Engineer: The target is a bacterial acylphosphatase, with this sequence: MKRAHIWVSGKVQGVFYRATAKEIAKRLRLKGWVRNLPDGRVEIVAEGDEDALRAFVDWCWEGPPLARVEDVKVVWEEATGEFDDFYVRY

The starting minibinder is: MGTLTVDDETVTVPASVAAELHRVADENRTPDTEVAFAADADNKGNVSVAVSIRDLNTGRLDMVAFFVTPEDFGAENAEDYEALRRFAPTQ

In silico complex, binder last:
Amino acid sequence: MKRAHIWVSGKVQGVFYRATAKEIAKRLRLKGWVRNLPDGRVEIVAEGDEDALRAFVDWCWEGPPLARVEDVKVVWEEATGEFDDFYVRY
Amino acid sequence: MGTLTVDDETVTVPASVAAELHRVADENRTPDTEVAFAADADNKGNVSVAVSIRDLNTGRLDMVAFFVTPEDFGAENAEDYEALRRFAPTQ
């Protein structure tokens, strides 16, 4: 089990990125959260299977149809096992 | 005013927005699609509502979205606007 800390830049807020990210993460059996940052980025923490996390990061570059993703920064970390679901955090 | 069901909760939106989103939903609901309503916001407080259509065979996601403003609700429906913001708070 691995952990990815992710920051997504571009036209990524107001385009249903958070809701779609939650849906994708749940299908990949990932746990964690997604939120909007005040600077316009989307921040994600996800834990789960390494292959599922790689697929999730690939999806982050795509985003939902209305998004225009310009950059995805990923920091790989040791999983904590602290999450029981995947949430939109406010 | 009209309504949408978002994540099993009812939200109130301008009647023309509800009508168009429901029309798109009805036109695209088939055994091979998944249709859902959603709300979102950006870091400037702009609120969006949408219908999403997922093709269950390909995984393709299509969306039709509207921005809504407090002016669209009017002062008499300000509480409905604030309720909508709860689903997509800005940060």

Analyst: Every structure and every effect on binding here is a computed prediction, not a measurement.

Engineer: Does A38M/D62S weaken or strengthen the binder's grip?

Analyst: It strengthens the predicted grip, and this candidate becomes the incumbent. On binder strand 3, Ala38 rests against target Phe16, while the longer Met38 also reaches target Ala19. Binder residue 62, on strand 5, only grazes target Pro65 before and after. The added nonpolar contact is a plausible cause, though the two substitutions are not separated.

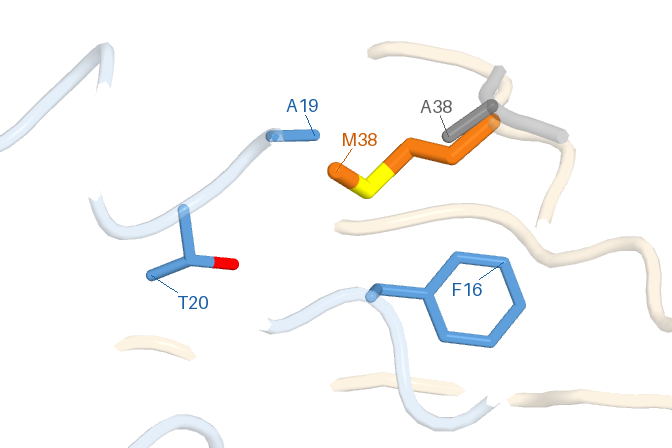
A38M beside target Phe16, Ala19 and Thr20, with the old side chain gray, the new one orange and target residues blue. These views use one predicted model apiece and draw its polar contacts as dashes; the discussion ignores those that don't recur across predictions.

Engineer: In what direction, if any, would D42T/A88I move binding?

Analyst: Downward, by prediction, so the incumbent stays. On binder strand 3, Thr42 lies against target Gln13 as Asp42 does. On binder helix 2, residue 88 only brushes target Arg18, whether alanine or isoleucine. These unchanged contacts don't explain the decline.

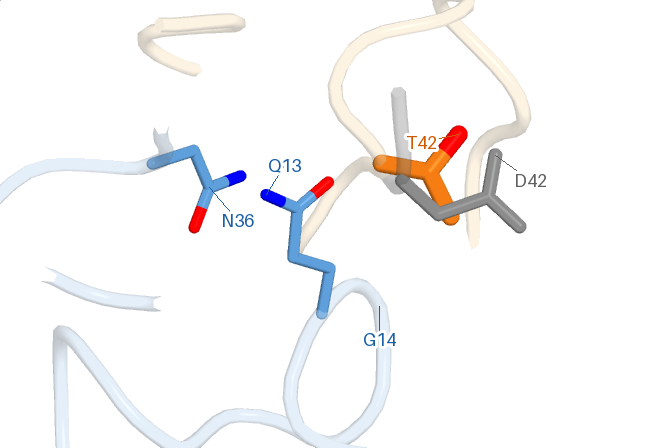
D42T with target Gln13, Gly14 and Asn36.

Engineer: Is the interaction likely to be reinforced by D42H?

Analyst: No, it is predicted to be badly undermined. Binder Asp42 sits against target Gln13, but with histidine the binder has no reliable placement. The bulkier ring or the lost negative charge may be responsible.

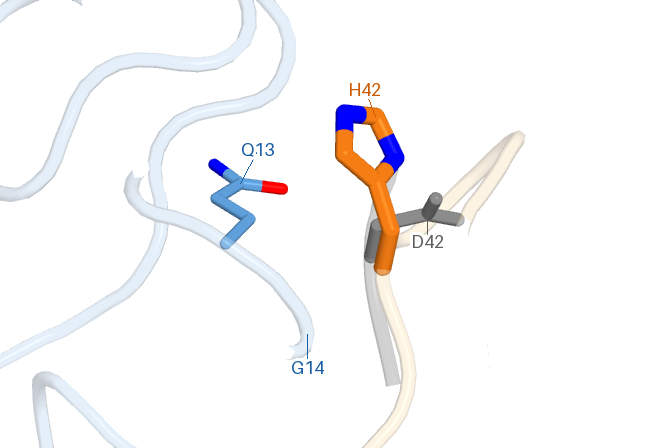
D42H with target Gln13 and Gly14.

Engineer: Will D40L/R54K let the binder engage more strongly?

Analyst: No, far less strongly in the prediction, and its position becomes uncertain. Binder Asp40, on strand 3, hydrogen-bonds to the backbone of target Gly14, Val15 and Phe16 and forms a salt bridge with target Arg18. Binder Arg54, on strand 4, pairs with target Glu23. Lysine keeps that positive charge, whereas leucine can make none of aspartate's polar contacts, so D40L is the likelier cause.

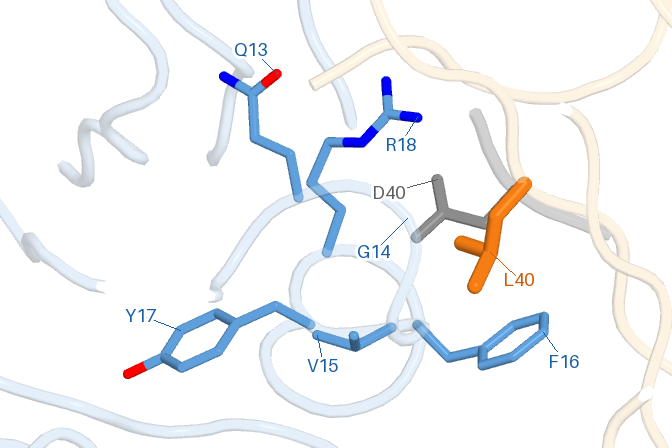
D40L laid onto the earlier design's pose, with target Gln13 through Arg18.

Engineer: Does D42H/L61S loosen or tighten the grip?

Analyst: It loosens the modelled grip greatly, and the binder shifts. Its His42 lies against target Gln13 and hydrogen-bonds to it. On binder strand 5, Ser61 trades leucine's nonpolar contact with target Pro65 for a hydrogen bond to target Glu23. Binder Asn46 and Gly59 gain bonds to target Gln13 and Arg27, respectively, but binder Asp40 and Ala41 lose theirs to target Gly14. The new bonds apparently cannot make up for the original seating.

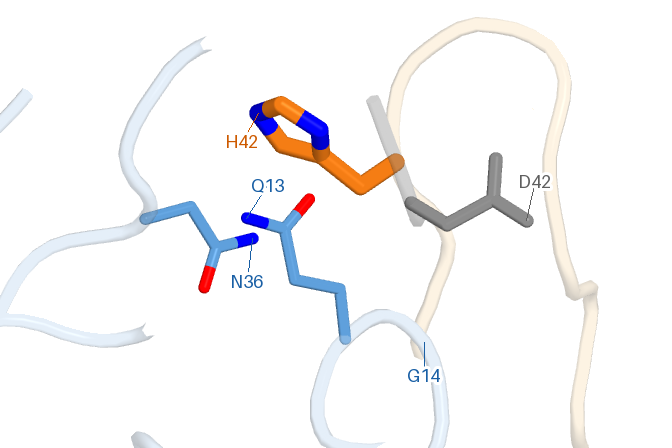
D42H with target Gln13, Gly14 and Asn36.

Engineer: Which way, if any, would A41D move binding?

Analyst: Sharply downward, as computed. On binder strand 3, Ala41 bonds through its backbone to target Gly14 and Asn36. Asp41 keeps the Gly14 bond and gains a salt bridge with target Arg18, but loses the Asn36 bond. Nearby, binder Asp42 loses contact with target Gln13, and binder Asn43 loses its bond to target Pro38. Despite some gains elsewhere, the new charge pair seems to cost its neighbors too much.

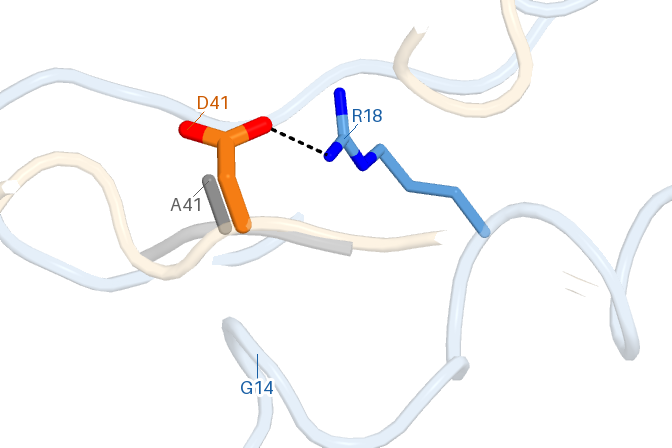
A41D with target Gly14 and Arg18.

Engineer: Is R54D likely to reinforce the interaction?

Analyst: No, it is expected to undermine it. Binder Arg54 pairs with Glu23 on a target helix but sits near the like charge of target Arg27. Asp54 pairs with Arg27 instead, and binder Glu34 is no longer close to the like charge of Glu23. That looks electrostatically tidier, so the contacts don't readily explain the loss; arginine's reach to Glu23 may matter more.

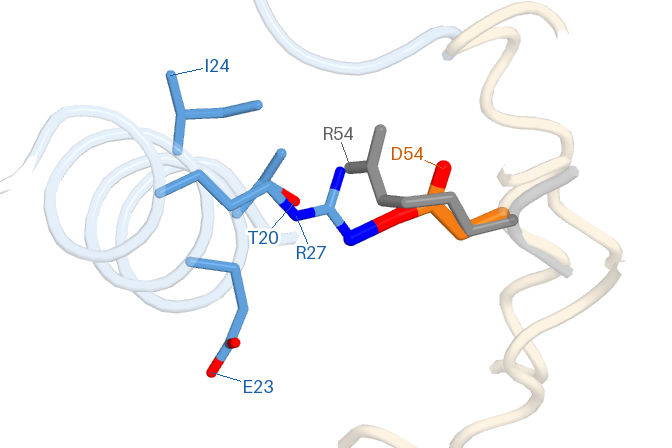
R54D with target Thr20, Glu23, Ile24 and Arg27.

Engineer: Will the binder engage more strongly with E34L/N43A?

Analyst: No, predicted engagement is much weaker. On binder strand 3, Leu34 escapes glutamate's repulsion from target Glu23 but gives up a salt bridge with target Arg27. In the binder loop, Ala43 keeps the backbone bond to target Gln13 and touches target Pro38, but lacks asparagine's hydrogen bond to the Pro38 backbone. Either polar loss could contribute.

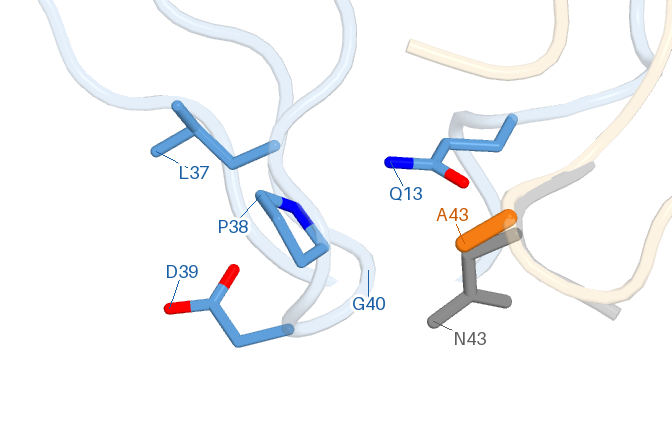
N43A with target Gln13, Leu37, Pro38, Asp39 and Gly40.

Engineer: Does D40N weaken or strengthen the grip?

Analyst: It severely weakens the predicted grip, leaving no dependable bound arrangement. Asparagine is nearly the size of binder Asp40 and can still hydrogen-bond, but it is neutral. This suggests that the target's Gly14 to Phe16 backbone and Arg18 call for a carboxylate, which can accept bonds from backbone NH groups while pairing with a positive charge.

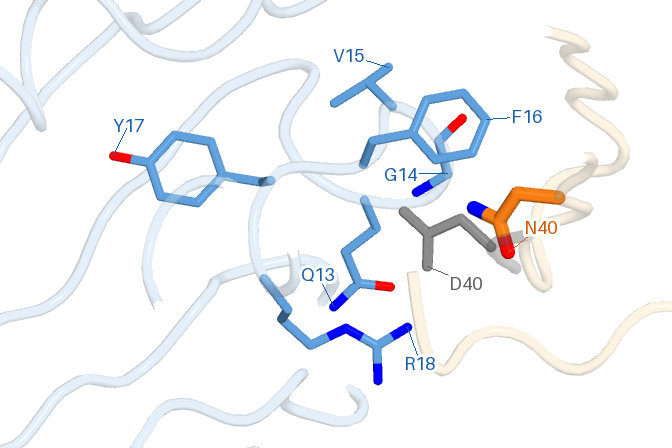
D40N with target Gln13 through Arg18.

Engineer: In what direction would D42Q/S48F move binding, if at all?

Analyst: Steeply downward in the prediction, with no trustworthy placement. In the incumbent, binder Asp42 touches target Gln13, while Ser48, on binder strand 4, bonds to the backbone of target Gly14 and lies against target Phe16. Phenylalanine removes the hydroxyl and may crowd that loop, but its effect can't be separated from glutamine's.

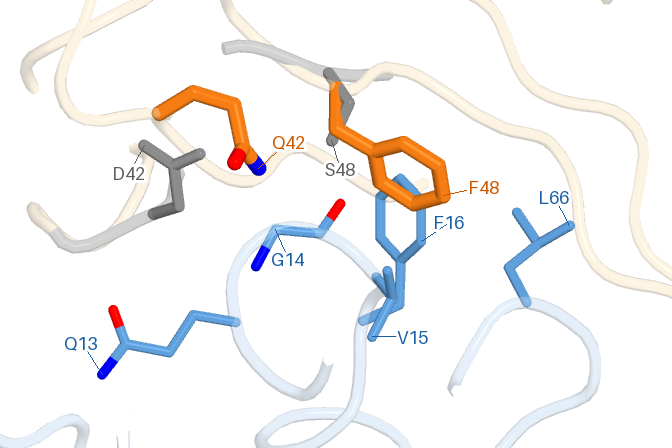
D42Q/S48F laid onto the earlier design's pose, with target Gln13 through Phe16 and Leu66.

Engineer: Is the interaction likely to be reinforced by V49M/L61I?

Analyst: No, the computed interaction is heavily undermined. Binder residue 49, on strand 4, only skims target Phe16 either way. Binder Leu61 rests on target Pro65, whereas Ile61 merely grazes it and target Thr20. The binder also loses Arg54's salt bridge to target Glu23 and Pro89's backbone bond to target Arg18. Leucine's shape may matter, though neither substitution is isolated.

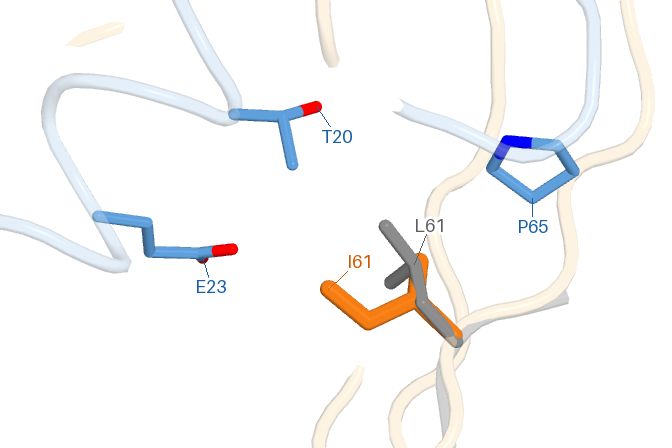
L61I with target Thr20, Glu23 and Pro65.

Engineer: Will D40Q/L56F let the binder engage more strongly?

Analyst: No, far less strongly as modelled, and the docking is unresolved. Leu56, in a binder loop, has no consistent target contact to lose. Glutamine lengthens and neutralizes binder residue 40, so disrupted bonding to the target's Gly14 to Phe16 loop and Arg18 is the more probable explanation.

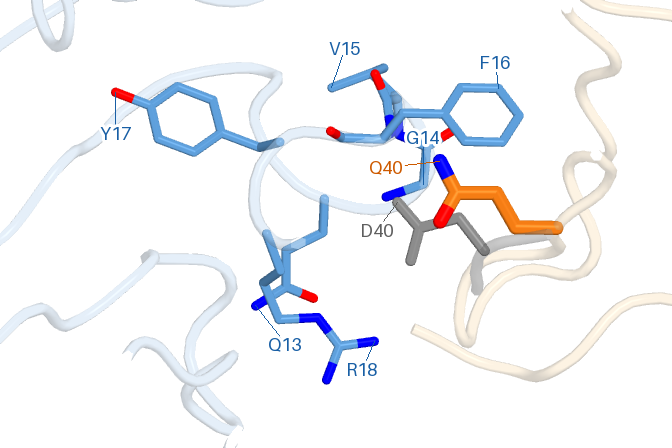
D40Q with target Gln13 through Arg18.

Engineer: Is the grip weaker or stronger with N43F?

Analyst: Weaker, by prediction. Binder Phe43 keeps the backbone bond to target Gln13 and spreads across target Asn36, Leu37 and Pro38. Like alanine, though, it loses asparagine's hydrogen bond to the Pro38 backbone. Extra contact surface seems a poor exchange for that bond.

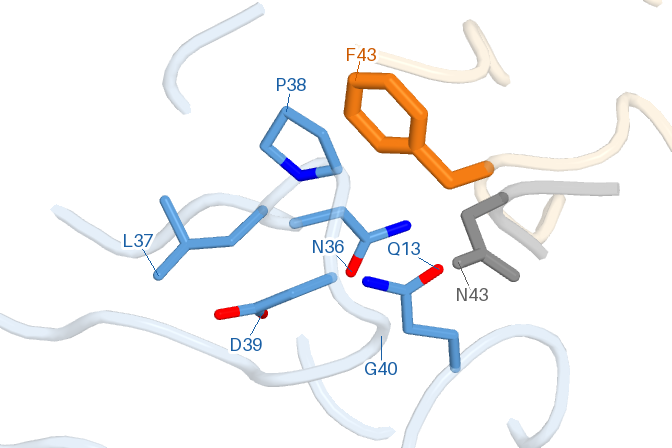
N43F with target Gln13 and Asn36 through Gly40.

Engineer: Which way, if any, does D40Y move binding?

Analyst: Far downward in the prediction, with no convincing bound position. Tyrosine puts a large neutral ring where binder Asp40 meets the target's loop backbone and Arg18. Leucine, asparagine, glutamine and tyrosine differ in shape but all lack the negative charge, which points to charge as the shared problem.

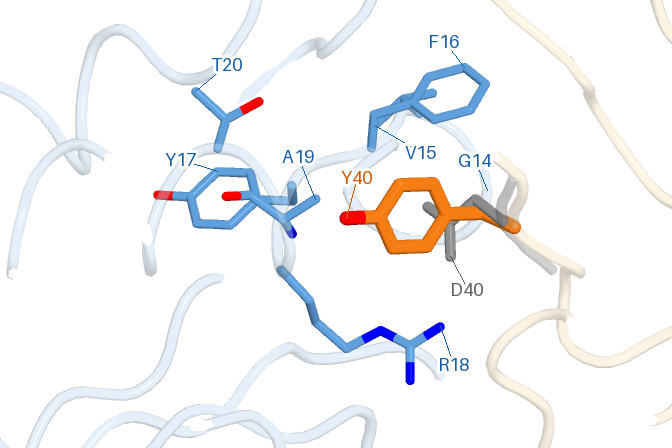
D40Y laid onto the earlier design's pose, with target Gly14 through Thr20.

Engineer: Is M38A/Q91R likely to reinforce the interaction?

Analyst: No, it is predicted to undermine it. Returning binder residue 38 to alanine keeps the contact with target Phe16 but loses target Ala19. At the binder's tail, Gln91 and Arg91 both make only glancing contacts, including with target Arg18 and Tyr90. This fits a useful role for Met38, although adding positive charge near Arg18 could also hurt.

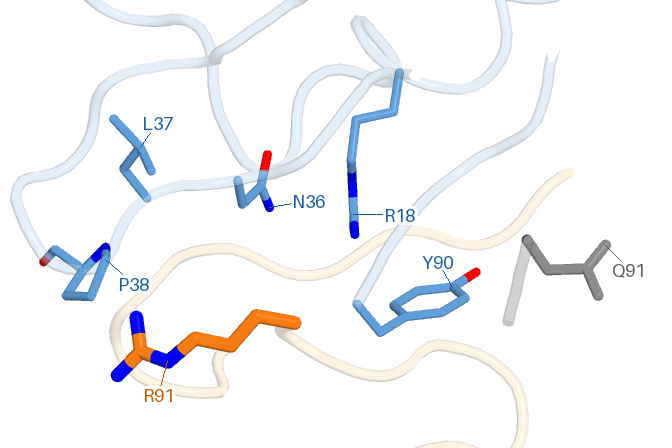
Q91R with the old binder laid onto the new pose, beside target Arg18, Asn36, Leu37, Pro38 and Tyr90.

Engineer: Will A65F let the binder engage more strongly?

Analyst: No, computed engagement falls a long way. On binder strand 5, Ala65 touches target Phe16; Phe65 keeps that contact and adds target Leu66. The contacts alone don't account for the drop, but the ring may be too large for this space.

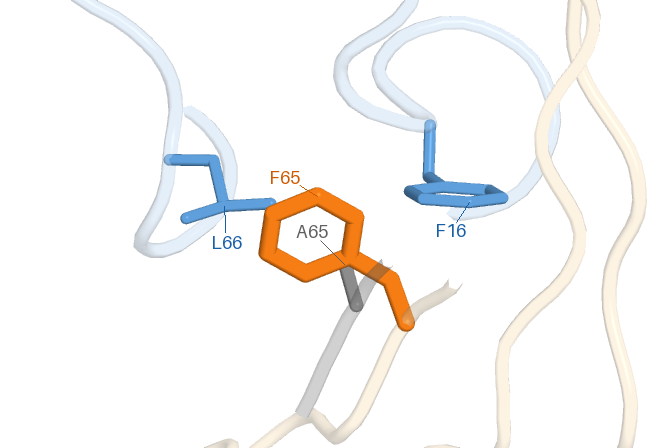
A65F with target Phe16 and Leu66.

Engineer: Does P89A weaken or strengthen the grip?

Analyst: It greatly strengthens the predicted grip, and this candidate becomes the incumbent. On binder helix 2, Ala89 retains proline's backbone hydrogen bond to target Arg18. The gains lie around it: the backbone of binder Ala88 now bonds to Arg18 too, and binder Gln91 forms a backbone-to-backbone bond with target Ala19. Binder Ala41 loses its bond to target Gly14. Proline's ring restricts the backbone, so removing it may let the helix end and tail settle against the target.

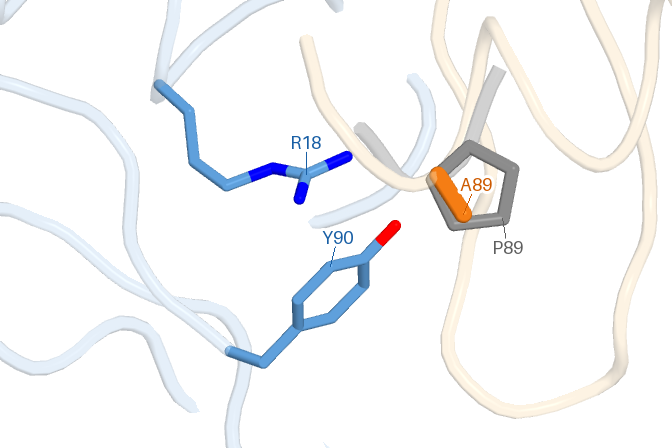
P89A with target Arg18 and Tyr90.

Engineer: In what direction, if any, would M63W move binding?

Analyst: Sharply downward, as predicted against the new incumbent. On binder strand 5, Met63 spans target Phe16 and Pro65, while Trp63 touches only Pro65. Despite some gains elsewhere, the binder also loses Leu61's contact with Pro65, Glu34's salt bridge to target Arg27 and Gln91's bond to target Ala19. A flexible chain probably fits this gap better than a broad, rigid ring.

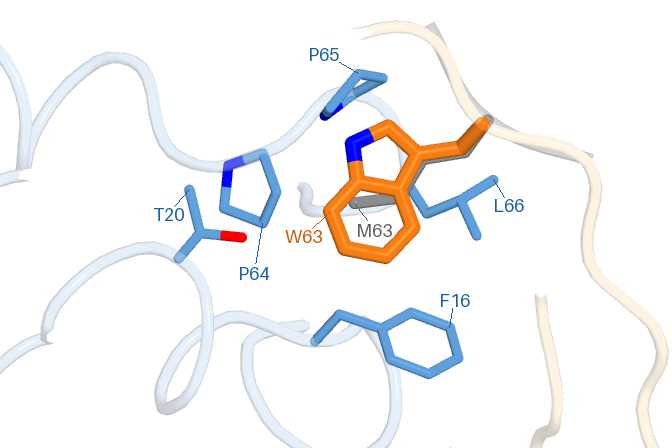
M63W with target Phe16, Thr20, Pro64, Pro65 and Leu66.

Engineer: Is the interaction likely to be reinforced by A19R/N43S?

Analyst: No, it is predicted to stay about as it is, so the incumbent stands. The binder's own residue 19, on helix 1, makes no lasting target contact either way. Binder Ser43 loses the bond to target Pro38 but still touches it, keeps the backbone bond to target Gln13 and adds a side-chain bond there. Binder Ala41 gains a backbone bond to target Arg18. These may compensate, since serine offers a polar side chain that alanine and phenylalanine lack.

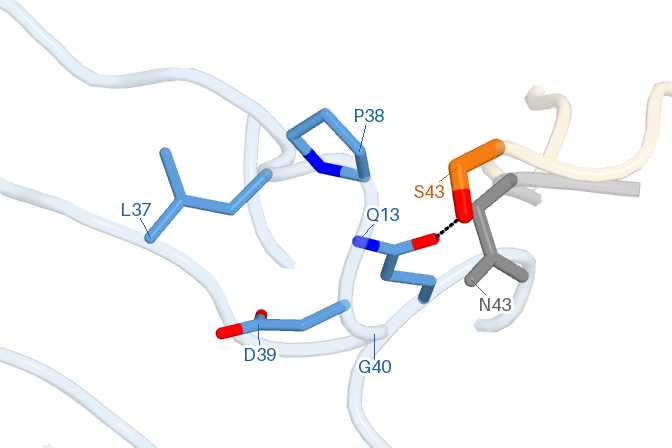
N43S with target Gln13, Leu37, Pro38, Asp39 and Gly40.

Engineer: Which design is best overall?

Analyst: The one carrying A38M/D62S/P89A, which has a confidently modelled interface and is predicted to bind far better than the start. Its sequence is: MGTLTVDDETVTVPASVAAELHRVADENRTPDTEVAFMADADNKGNVSVAVSIRDLNTGRLSMVAFFVTPEDFGAENAEDYEALRRFAATQ

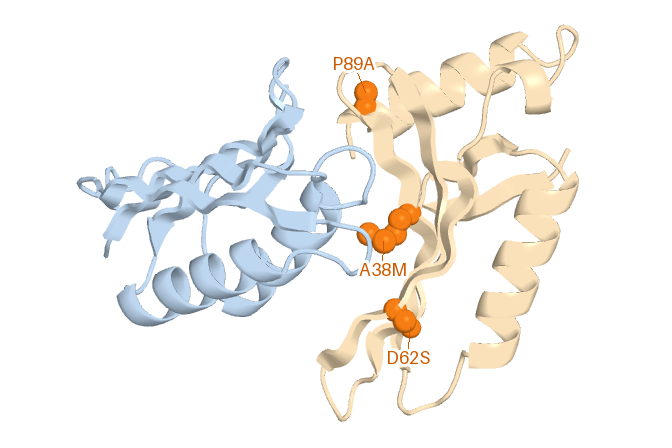
The whole final complex, with the target pale blue, the binder pale orange and the A38M/D62S/P89A side chains as orange spheres.

Engineer: What does this target want from a binder?

Analyst: Above all, the predictions favor aspartate at binder position 40, meeting the target's Gly14 to Phe16 backbone and Arg18. Around it, they favor keeping binder Ala41, Asp42 and Ser48, with a small hydrogen-bonding side chain, asparagine or serine, at 43.

Over target Phe16, Ala19 and Pro65, they favor closely fitting nonpolar side chains: binder Met38, Leu61 and Met63, with small alanines at 50 and 65. Target Glu23 and Arg27 are matched by binder Arg54 and Glu34, respectively. Alanine at binder position 89 appears to help the neighboring backbone bond to target Arg18 and Ala19. The preferences at binder positions 34, 38, 48 and 61 rest on paired substitutions, and that at 50 on its contact alone, so they are less certain.

The predictions disfavor neutralizing binder position 40, adding negative charge at 41, reversing the charge at 54, keeping proline at 89, and placing aromatic rings at 42, 43, 63 or 65, even where those rings add contact.